Designing a minibinder for an acyl carrier protein

The binder covers a mostly helical patch on an acyl carrier protein from Actinomycetes, where exposed leucine, isoleucine and valine side chains lie among serines, acidic residues and an arginine. A minibinder of 94 residues, it meets this surface with its third and fourth helices.

Target sequence: MGHETDDAVVAALVEIVSCVMGIPTDKVRTDASFQNSLNIDSIGMLEVVLGIESRLQVSIPDAEIRRFADGSIEDAATWIRNELRLQGSGSREAPRSDGRGR

Starting binder: SPAIKEKIEKALEEPPPDASEEKAEAVAEILAESGDERYREMAAEFMKSFEEFKSLFKKRYEKRGGKVSDPEFKEGFAQLADFFYDDLINKVAN

Backbone model:
């Protein structure tokens, strides 16, 4: 069962977005577009991405950042869960989040 | 203002695509020279925001083991800078 993993990813995203927006976690809608509904601009979106990469140990390609902005926390969580699953299967190298090299 | 928006869009279209710092300075100059105090204030805010955006991109890139002298830094920054400039164009249009 992946319930705790799903909750943990969504919970982390909610905390990150709460910090970026400066609002309480219970005001962060998980089904709302980052850019179009939550009004997160390009700077805020970079802060969100940096938080994701740091807390969740994934690497988001630069090309995906605008695509993330069009989606929601739920969309981002889906991408992140898939990325973590691929790392767990040995299909991908673990991302570098602290400058450790390869 | 449609006139200011057009000048900004023209400045952003000029080659090379990886001249993001020079383009940001050109945009700020267009705003500052418009003769409108609102746009003069916006020029100062824009340069502050550009430096913040660049700083965040740099921080992220260095955390991944990169150096700002790498050609990949300029290429990646230029690709993402379009997102940043769209924010400004929307503000000027309104």
């Amino acid at each position: 069962m992946g319930h705790e993993t799903d909750d943990a990813v969504v919970a982390a995203l909610v905390e990150i977005v709460s910090c970026v927006m400066g609002i309480p976690t219970d005001k962060v809608r998980t089904d709302a577009s980052f850019q179009n509904s939550l009004n997160i601009d390009s700077i805020g979106m970079l802060e969100v991405v940096l938080g994701i990469e740091s807390r969740l140990q994934v690497s988001i390609p630069d090309a995906e950042i605008r695509r993330f902005a069009d989606g929601s926390i739920e969309d981002a969580a889906t991408w992140i869960r898939n990325e973590l699953r691929l790392q767990g299967s040995g299909s991908r190298e673990a991302p570098r989040s602290d400058g450790r090299g390869r | 203002s449609p006139a200011i928006k057009e000048k900004i869009e023209k400045a952003l279209e000029e080659p090379p695509p990886d001249a993001s710092e020079e383009k940001a300075e050109a945009v700020a100059e267009i705003l500052a020279e418009s003769g409108d105090e609102r746009y003069r204030e916006m020029a100062a805010e824009f340069m502050k925001s550009f430096e913040e955006f660049k700083s965040l991109f740099k921080k992220r890139y260095e955390k991944r083991g990169g150096k700002v002298s790498d050609p990949e830094f300029k290429e990646g920054f230029a690709q993402l800078a379009d997102f940043f400039y769209d924010d400004l164009i929307n503000k000027v249009a309104n």

All structures and binding outcomes here are computed predictions, with no affinity measurements behind them. In each round, a script makes substitutions in the working design, the best binder so far, and the variant is compared with it. Substituted residues always belong to the binder.

Round 1: what happens with Phe53 to His and Leu56 to Met, both in helix 3?

Result: predicted affinity stays about level. His53 gives up the phenylalanine's contact with target Leu46 but hydrogen bonds to target Ser42, while Met56 adds a contact with target Ile43. Gains and losses may offset each other, and neither substitution is kept.

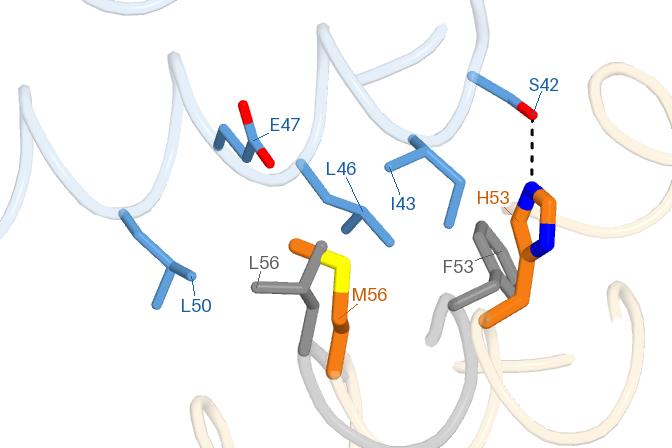
Phe53 to His and Leu56 to Met near target Ser42, Ile43 and Leu46, with old side chains gray, new ones orange and target residues blue. Dashes in these pictures mark polar contacts in a single prediction; some don't hold up in repeat predictions, and the text doesn't count them.

Round 2: how about Leu56 to Val, with Leu80 to Pro in helix 4?

Result: the pair is predicted to weaken binding. Val56 still touches target Leu46 and Glu47, but position 80 trades the target's nonpolar Leu46 and Ile65 for its Asp62. Proline also lacks the backbone NH that a helix uses, making it the likelier culprit.

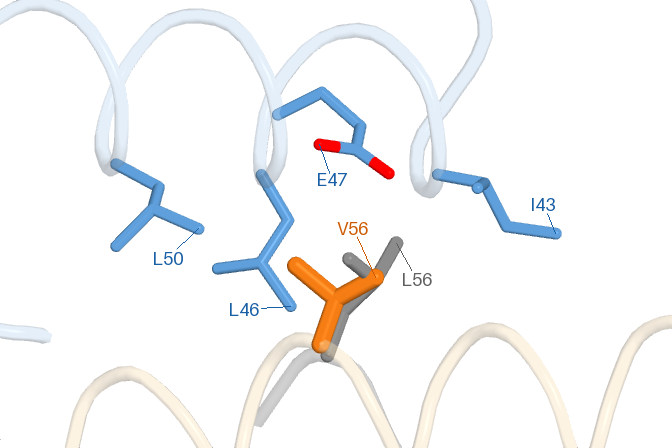
Leu56 to Val near target Leu46 and Glu47.

Round 3: what do Lys63 to Thr in helix 3 and Asp87 to Tyr in helix 4 do?

Result: predicted affinity falls sharply. Lys63 only grazes the target, and threonine makes no lasting contact. Asp87 hydrogen bonds to both the side chain and backbone of target Ser42, whereas tyrosine merely rests against target Asp41. Losing those bonds plausibly explains much of the drop.

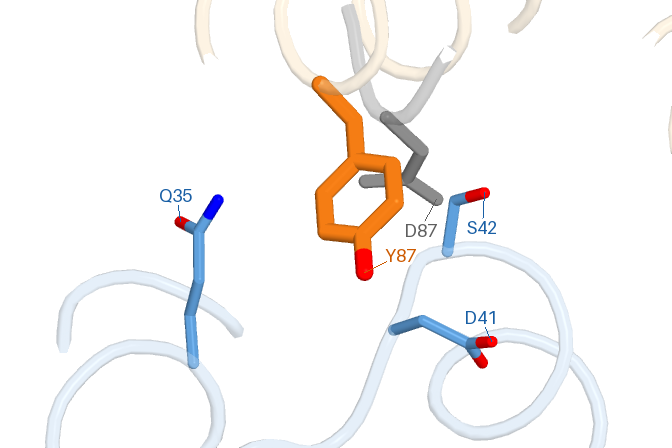
Asp87 to Tyr near target Gln35, Asp41 and Ser42.

Round 4: what follows from Asp86 to Pro, in helix 4?

Result: the calculation disfavors it. The salt bridge to target Arg66 disappears, and the binder's neighboring Asp87 lets go of target Ser42. Proline may distort the helix here, so the cost need not come from the salt bridge alone.

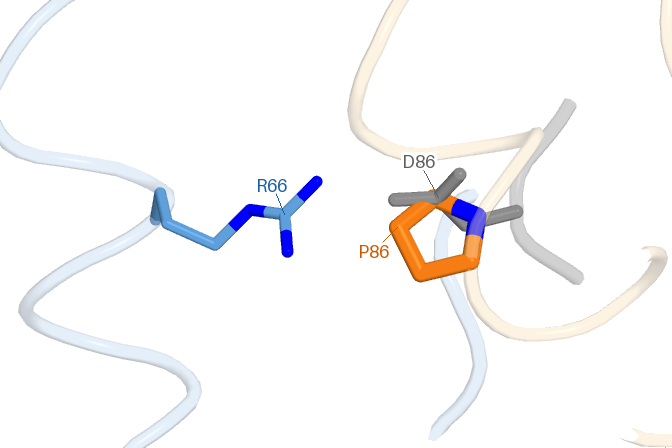
Asp86 to Pro near target Arg66.

Round 5: how does the binder fare with Leu80 to Tyr and Asp87 to Tyr?

Result: binding is predicted to weaken greatly. Tyr80 retains the leucine's contacts with target Leu46 and Ile65, but Tyr87 finds no steady partner. The hydrogen bonds to target Ser42 are again missing, though extra bulk at position 80 could also contribute.

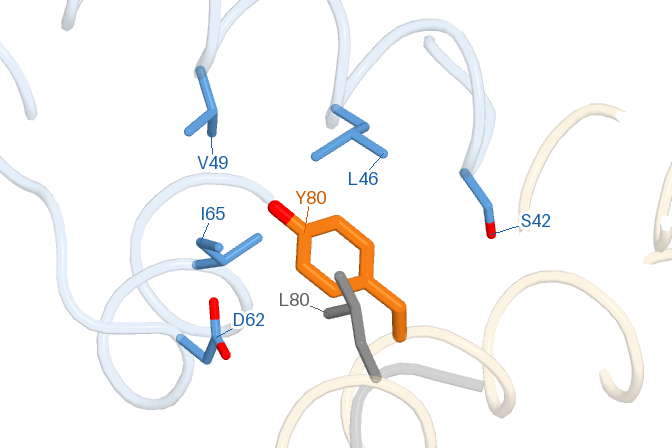
Leu80 to Tyr near target Leu46 and Ile65.

Round 6: what about Phe83 to Leu, in helix 4, and Asp87 to Asn?

Result: predicted affinity falls. The smaller Leu83 keeps target Arg66 and Ala69 but no longer reaches target Ser42 or Met45. Asn87 hydrogen bonds to target Gln35 instead of Ser42, hinting that aspartate's charge matters as well as its shape. Either substitution could be responsible.

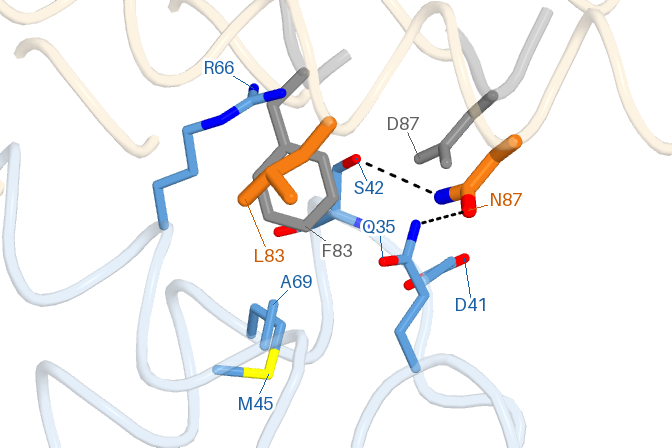
Phe83 to Leu and Asp87 to Asn near target Gln35, Ser42, Met45 and Arg66.

Round 7: what does Arg60 to Leu do in helix 3?

Result: it is predicted to strengthen binding, and the variant becomes the working design. Arginine forms salt bridges with target Glu53 and Asp62 and a hydrogen bond to the backbone of target Ile60. Leucine sacrifices these but still lies against target Val49, Leu50 and Glu53, and the binder's Arg64 takes up a salt bridge to that glutamate. A nonpolar side chain probably suits this partly oily spot better than a charge, which is costly to strip of water.

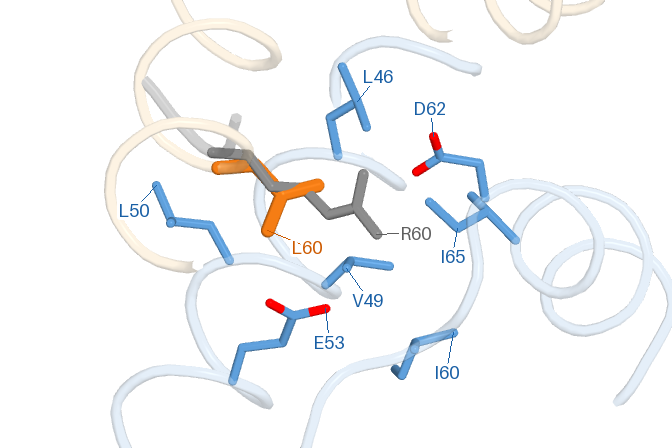
Arg60 to Leu near target Val49, Leu50, Glu53 and Asp62.

Round 8: what comes of Phe57 to Tyr in helix 3 and Asp82 to Pro in helix 4?

Result: predicted affinity rises, and both are carried forward. Tyr57 keeps the ring's contact with target Asp62 and adds a hydrogen bond, a natural job for its hydroxyl. Position 82 only brushes target Arg66 before and after. The new bond is an appealing explanation, but neither substitution is tested alone.

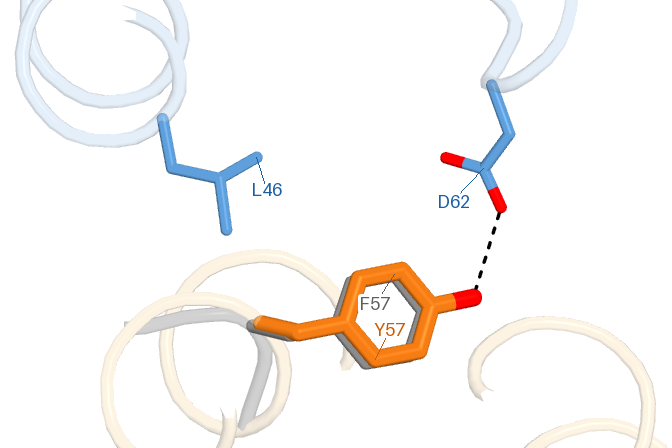
Phe57 to Tyr near target Leu46 and Asp62.

Round 9: how do Phe53 to Ile and Leu60 to Met compare?

Result: the calculation strongly disfavors them. Ile53 loses touch with target Ser42, and Met60 with target Glu53, although both keep their nonpolar partners. These modest changes hardly explain so large a fall; side-chain shape may matter at one or both sites.

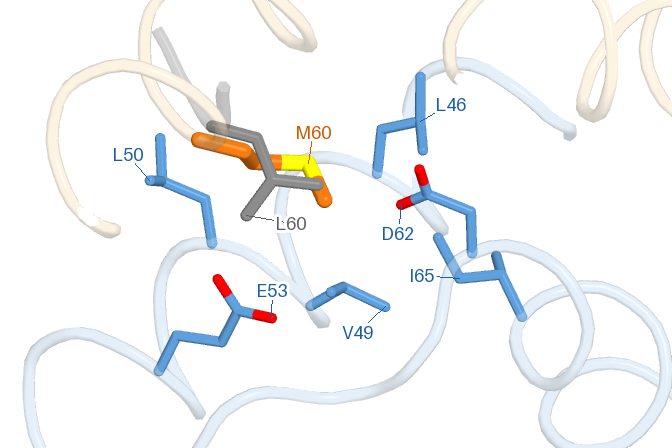
Leu60 to Met near target Val49, Leu50 and Glu53.

Round 10: what about Ser49 to Asp in helix 3 and Gly76 to Ser in helix 4?

Result: the calculation favors the pair, and both join the working design. Asp49 settles against target Ile43, which serine only skims, while position 76 remains barely in reach of target Asp62. Elsewhere, the binder's Leu56 gains target Leu50 and its Phe83 gains target Ile65. Replacing flexible glycine may steady the helix, though the credit cannot be divided.

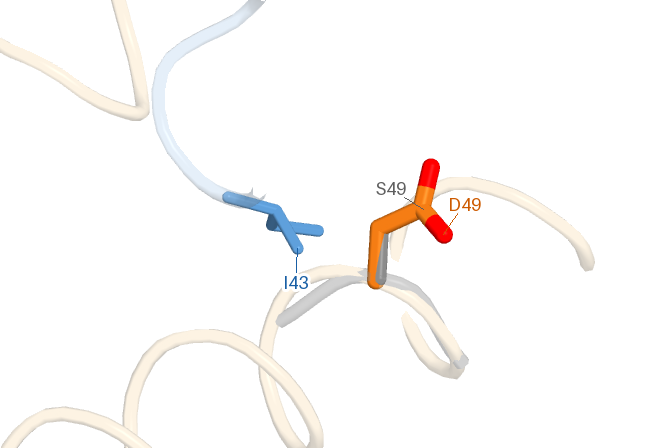
Ser49 to Asp near target Ile43.

Round 11: does Glu52 to Gln, in helix 3, make a difference?

Result: predicted binding is essentially unchanged, and Glu52 stays. Glutamine keeps the contact with target Ile43 and removes a negative charge near target Glu47. That repulsion apparently costs little, perhaps because water screens it.

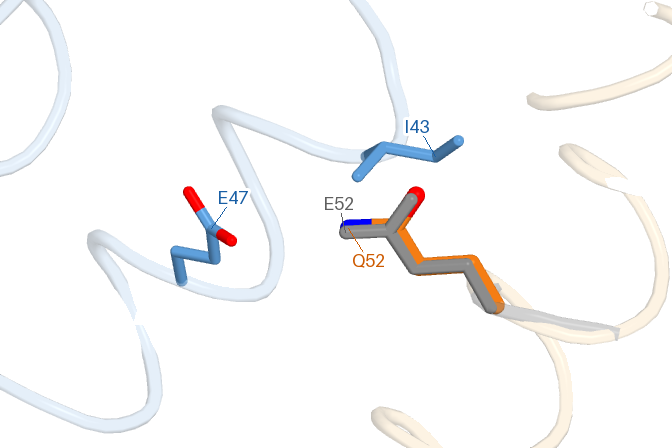
Glu52 to Gln near target Ile43 and Glu47.

Round 12: what happens with Leu56 to Val and Phe83 to Tyr?

Result: predicted affinity holds roughly steady, and neither is adopted. The shorter Val56 loses target Ile43 and Leu50, while Tyr83 keeps the ring's partners except target Ala69. Valine's apparent harmlessness here points further toward Pro80 as the trouble in round 2.

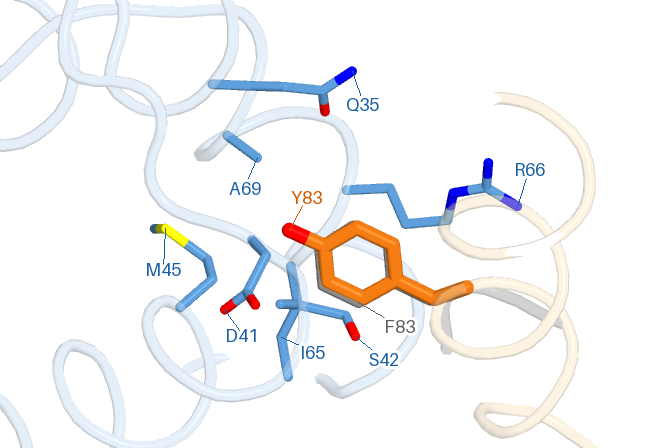
Phe83 to Tyr near target Met45, Ile65, Arg66 and Ala69.

Round 13: and Phe83 to Tyr by itself?

Result: the calculation shows no real preference, so Phe83 remains. The ring still sits against target Ser42, Met45, Ile65 and Arg66, losing Ala69. Its hydroxyl gains no hydrogen bond to the target, suggesting that the ring does the work.

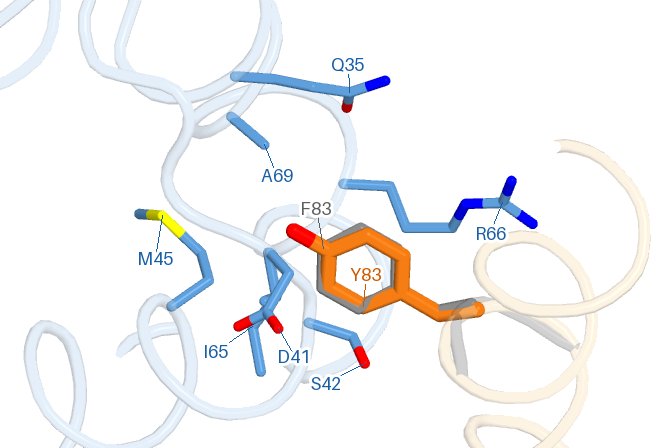
Phe83 to Tyr near target Ser42, Met45, Ile65 and Arg66.

Round 14: what is the effect of Arg64 to Lys, in helix 3, with Asp87 to Tyr?

Result: binding is predicted to weaken. Lys64 keeps the links to target Glu53 and the Ile60 backbone but drops the salt bridge to target Asp62. Tyr87 now hydrogen bonds to target Gln35 and the Ile40 backbone instead of Ser42. These new bonds seemingly cannot cover the combined losses.

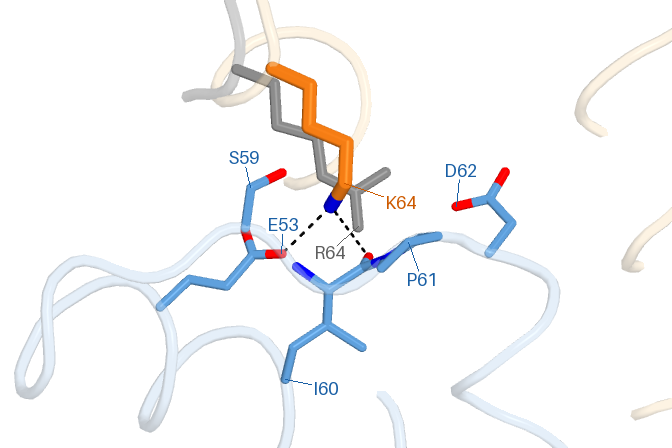
Arg64 to Lys near target Glu53, Ile60 and Asp62.

Round 15: does Asp49 to Glu matter?

Result: predicted affinity hardly moves, and Asp49 is retained. Both acids touch target Ile43, so this position seems to tolerate the extra length.

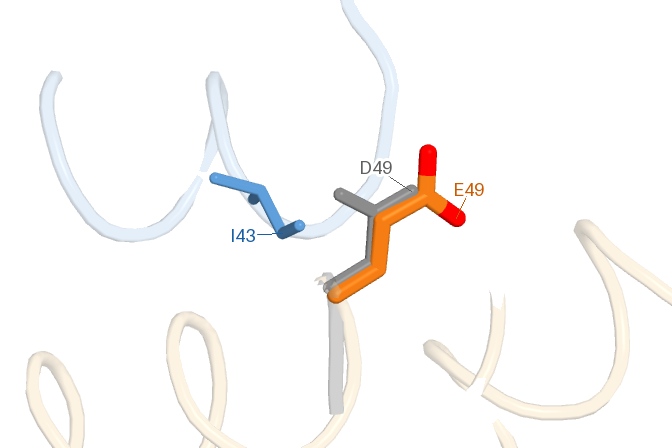
Asp49 to Glu near target Ile43.

Round 16: what do Leu60 to Gln and Asp87 to Thr do?

Result: predicted affinity falls steeply. Polar Gln60 keeps target Leu50 but loses Val49 and Glu53, and Thr87 makes no stable target contact. Both the poorer packing and the missing bonds to target Ser42 could contribute.

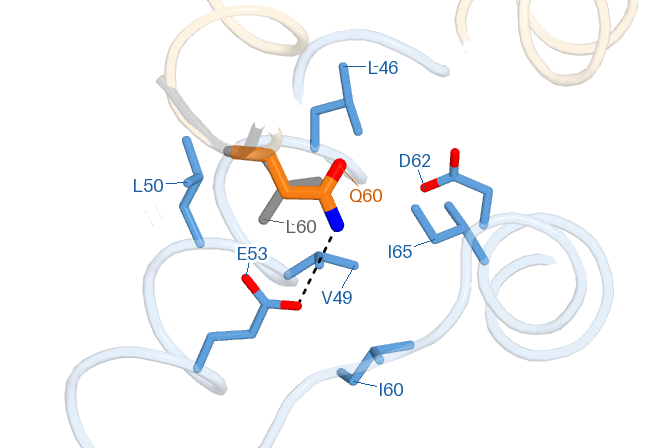
Leu60 to Gln near target Val49, Leu50 and Glu53.

The best design overall comes from round 10 and carries Ser49 to Asp, Phe57 to Tyr, Arg60 to Leu, Gly76 to Ser and Asp82 to Pro. It is strongly favored over the start by the calculation, and its interface is predicted with confidence.

Final binder: SPAIKEKIEKALEEPPPDASEEKAEAVAEILAESGDERYREMAAEFMKDFEEFKSLYKKLYEKRGGKVSDPEFKESFAQLAPFFYDDLINKVAN

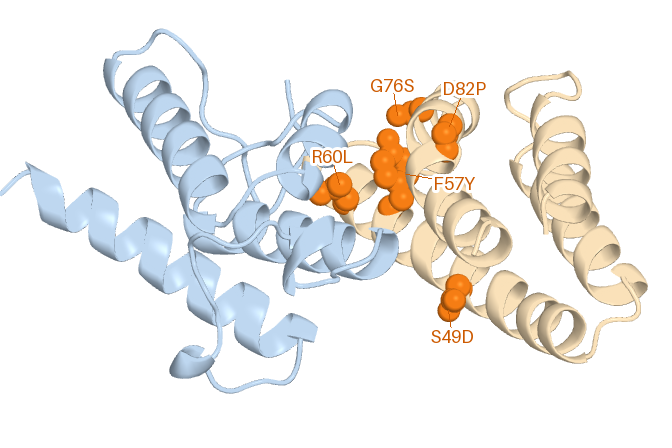
The whole final complex, with the target pale blue, the binder pale orange and side chains that differ from the start as orange spheres.

For this target, the predictions favor nonpolar cover over its Ile43, Leu46, Val49 and Leu50, supplied by the binder's Phe53, Leu56 and Leu60. Leucine at 60 is the only improvement traced to a single substitution. Binder position 83 suits an aromatic ring, phenylalanine or tyrosine, against target Met45, Ile65 and Arg66.

Around that core, the favored design places polar partners: Asp87 for target Ser42, Asp86 for target Arg66, Arg64 for target Glu53 and Asp62, and Tyr57 for that same aspartate. Binder positions 49, 52 and 56 tolerate conservative changes. The predictions argue against arginine at 60, proline at 86 and probably proline at 80, although the final design contains one at 82. They also argue for leaving Asp87 alone despite the like charge of target Asp41 nearby: it is only ever replaced alongside another residue, but every such variant is predicted to bind more weakly.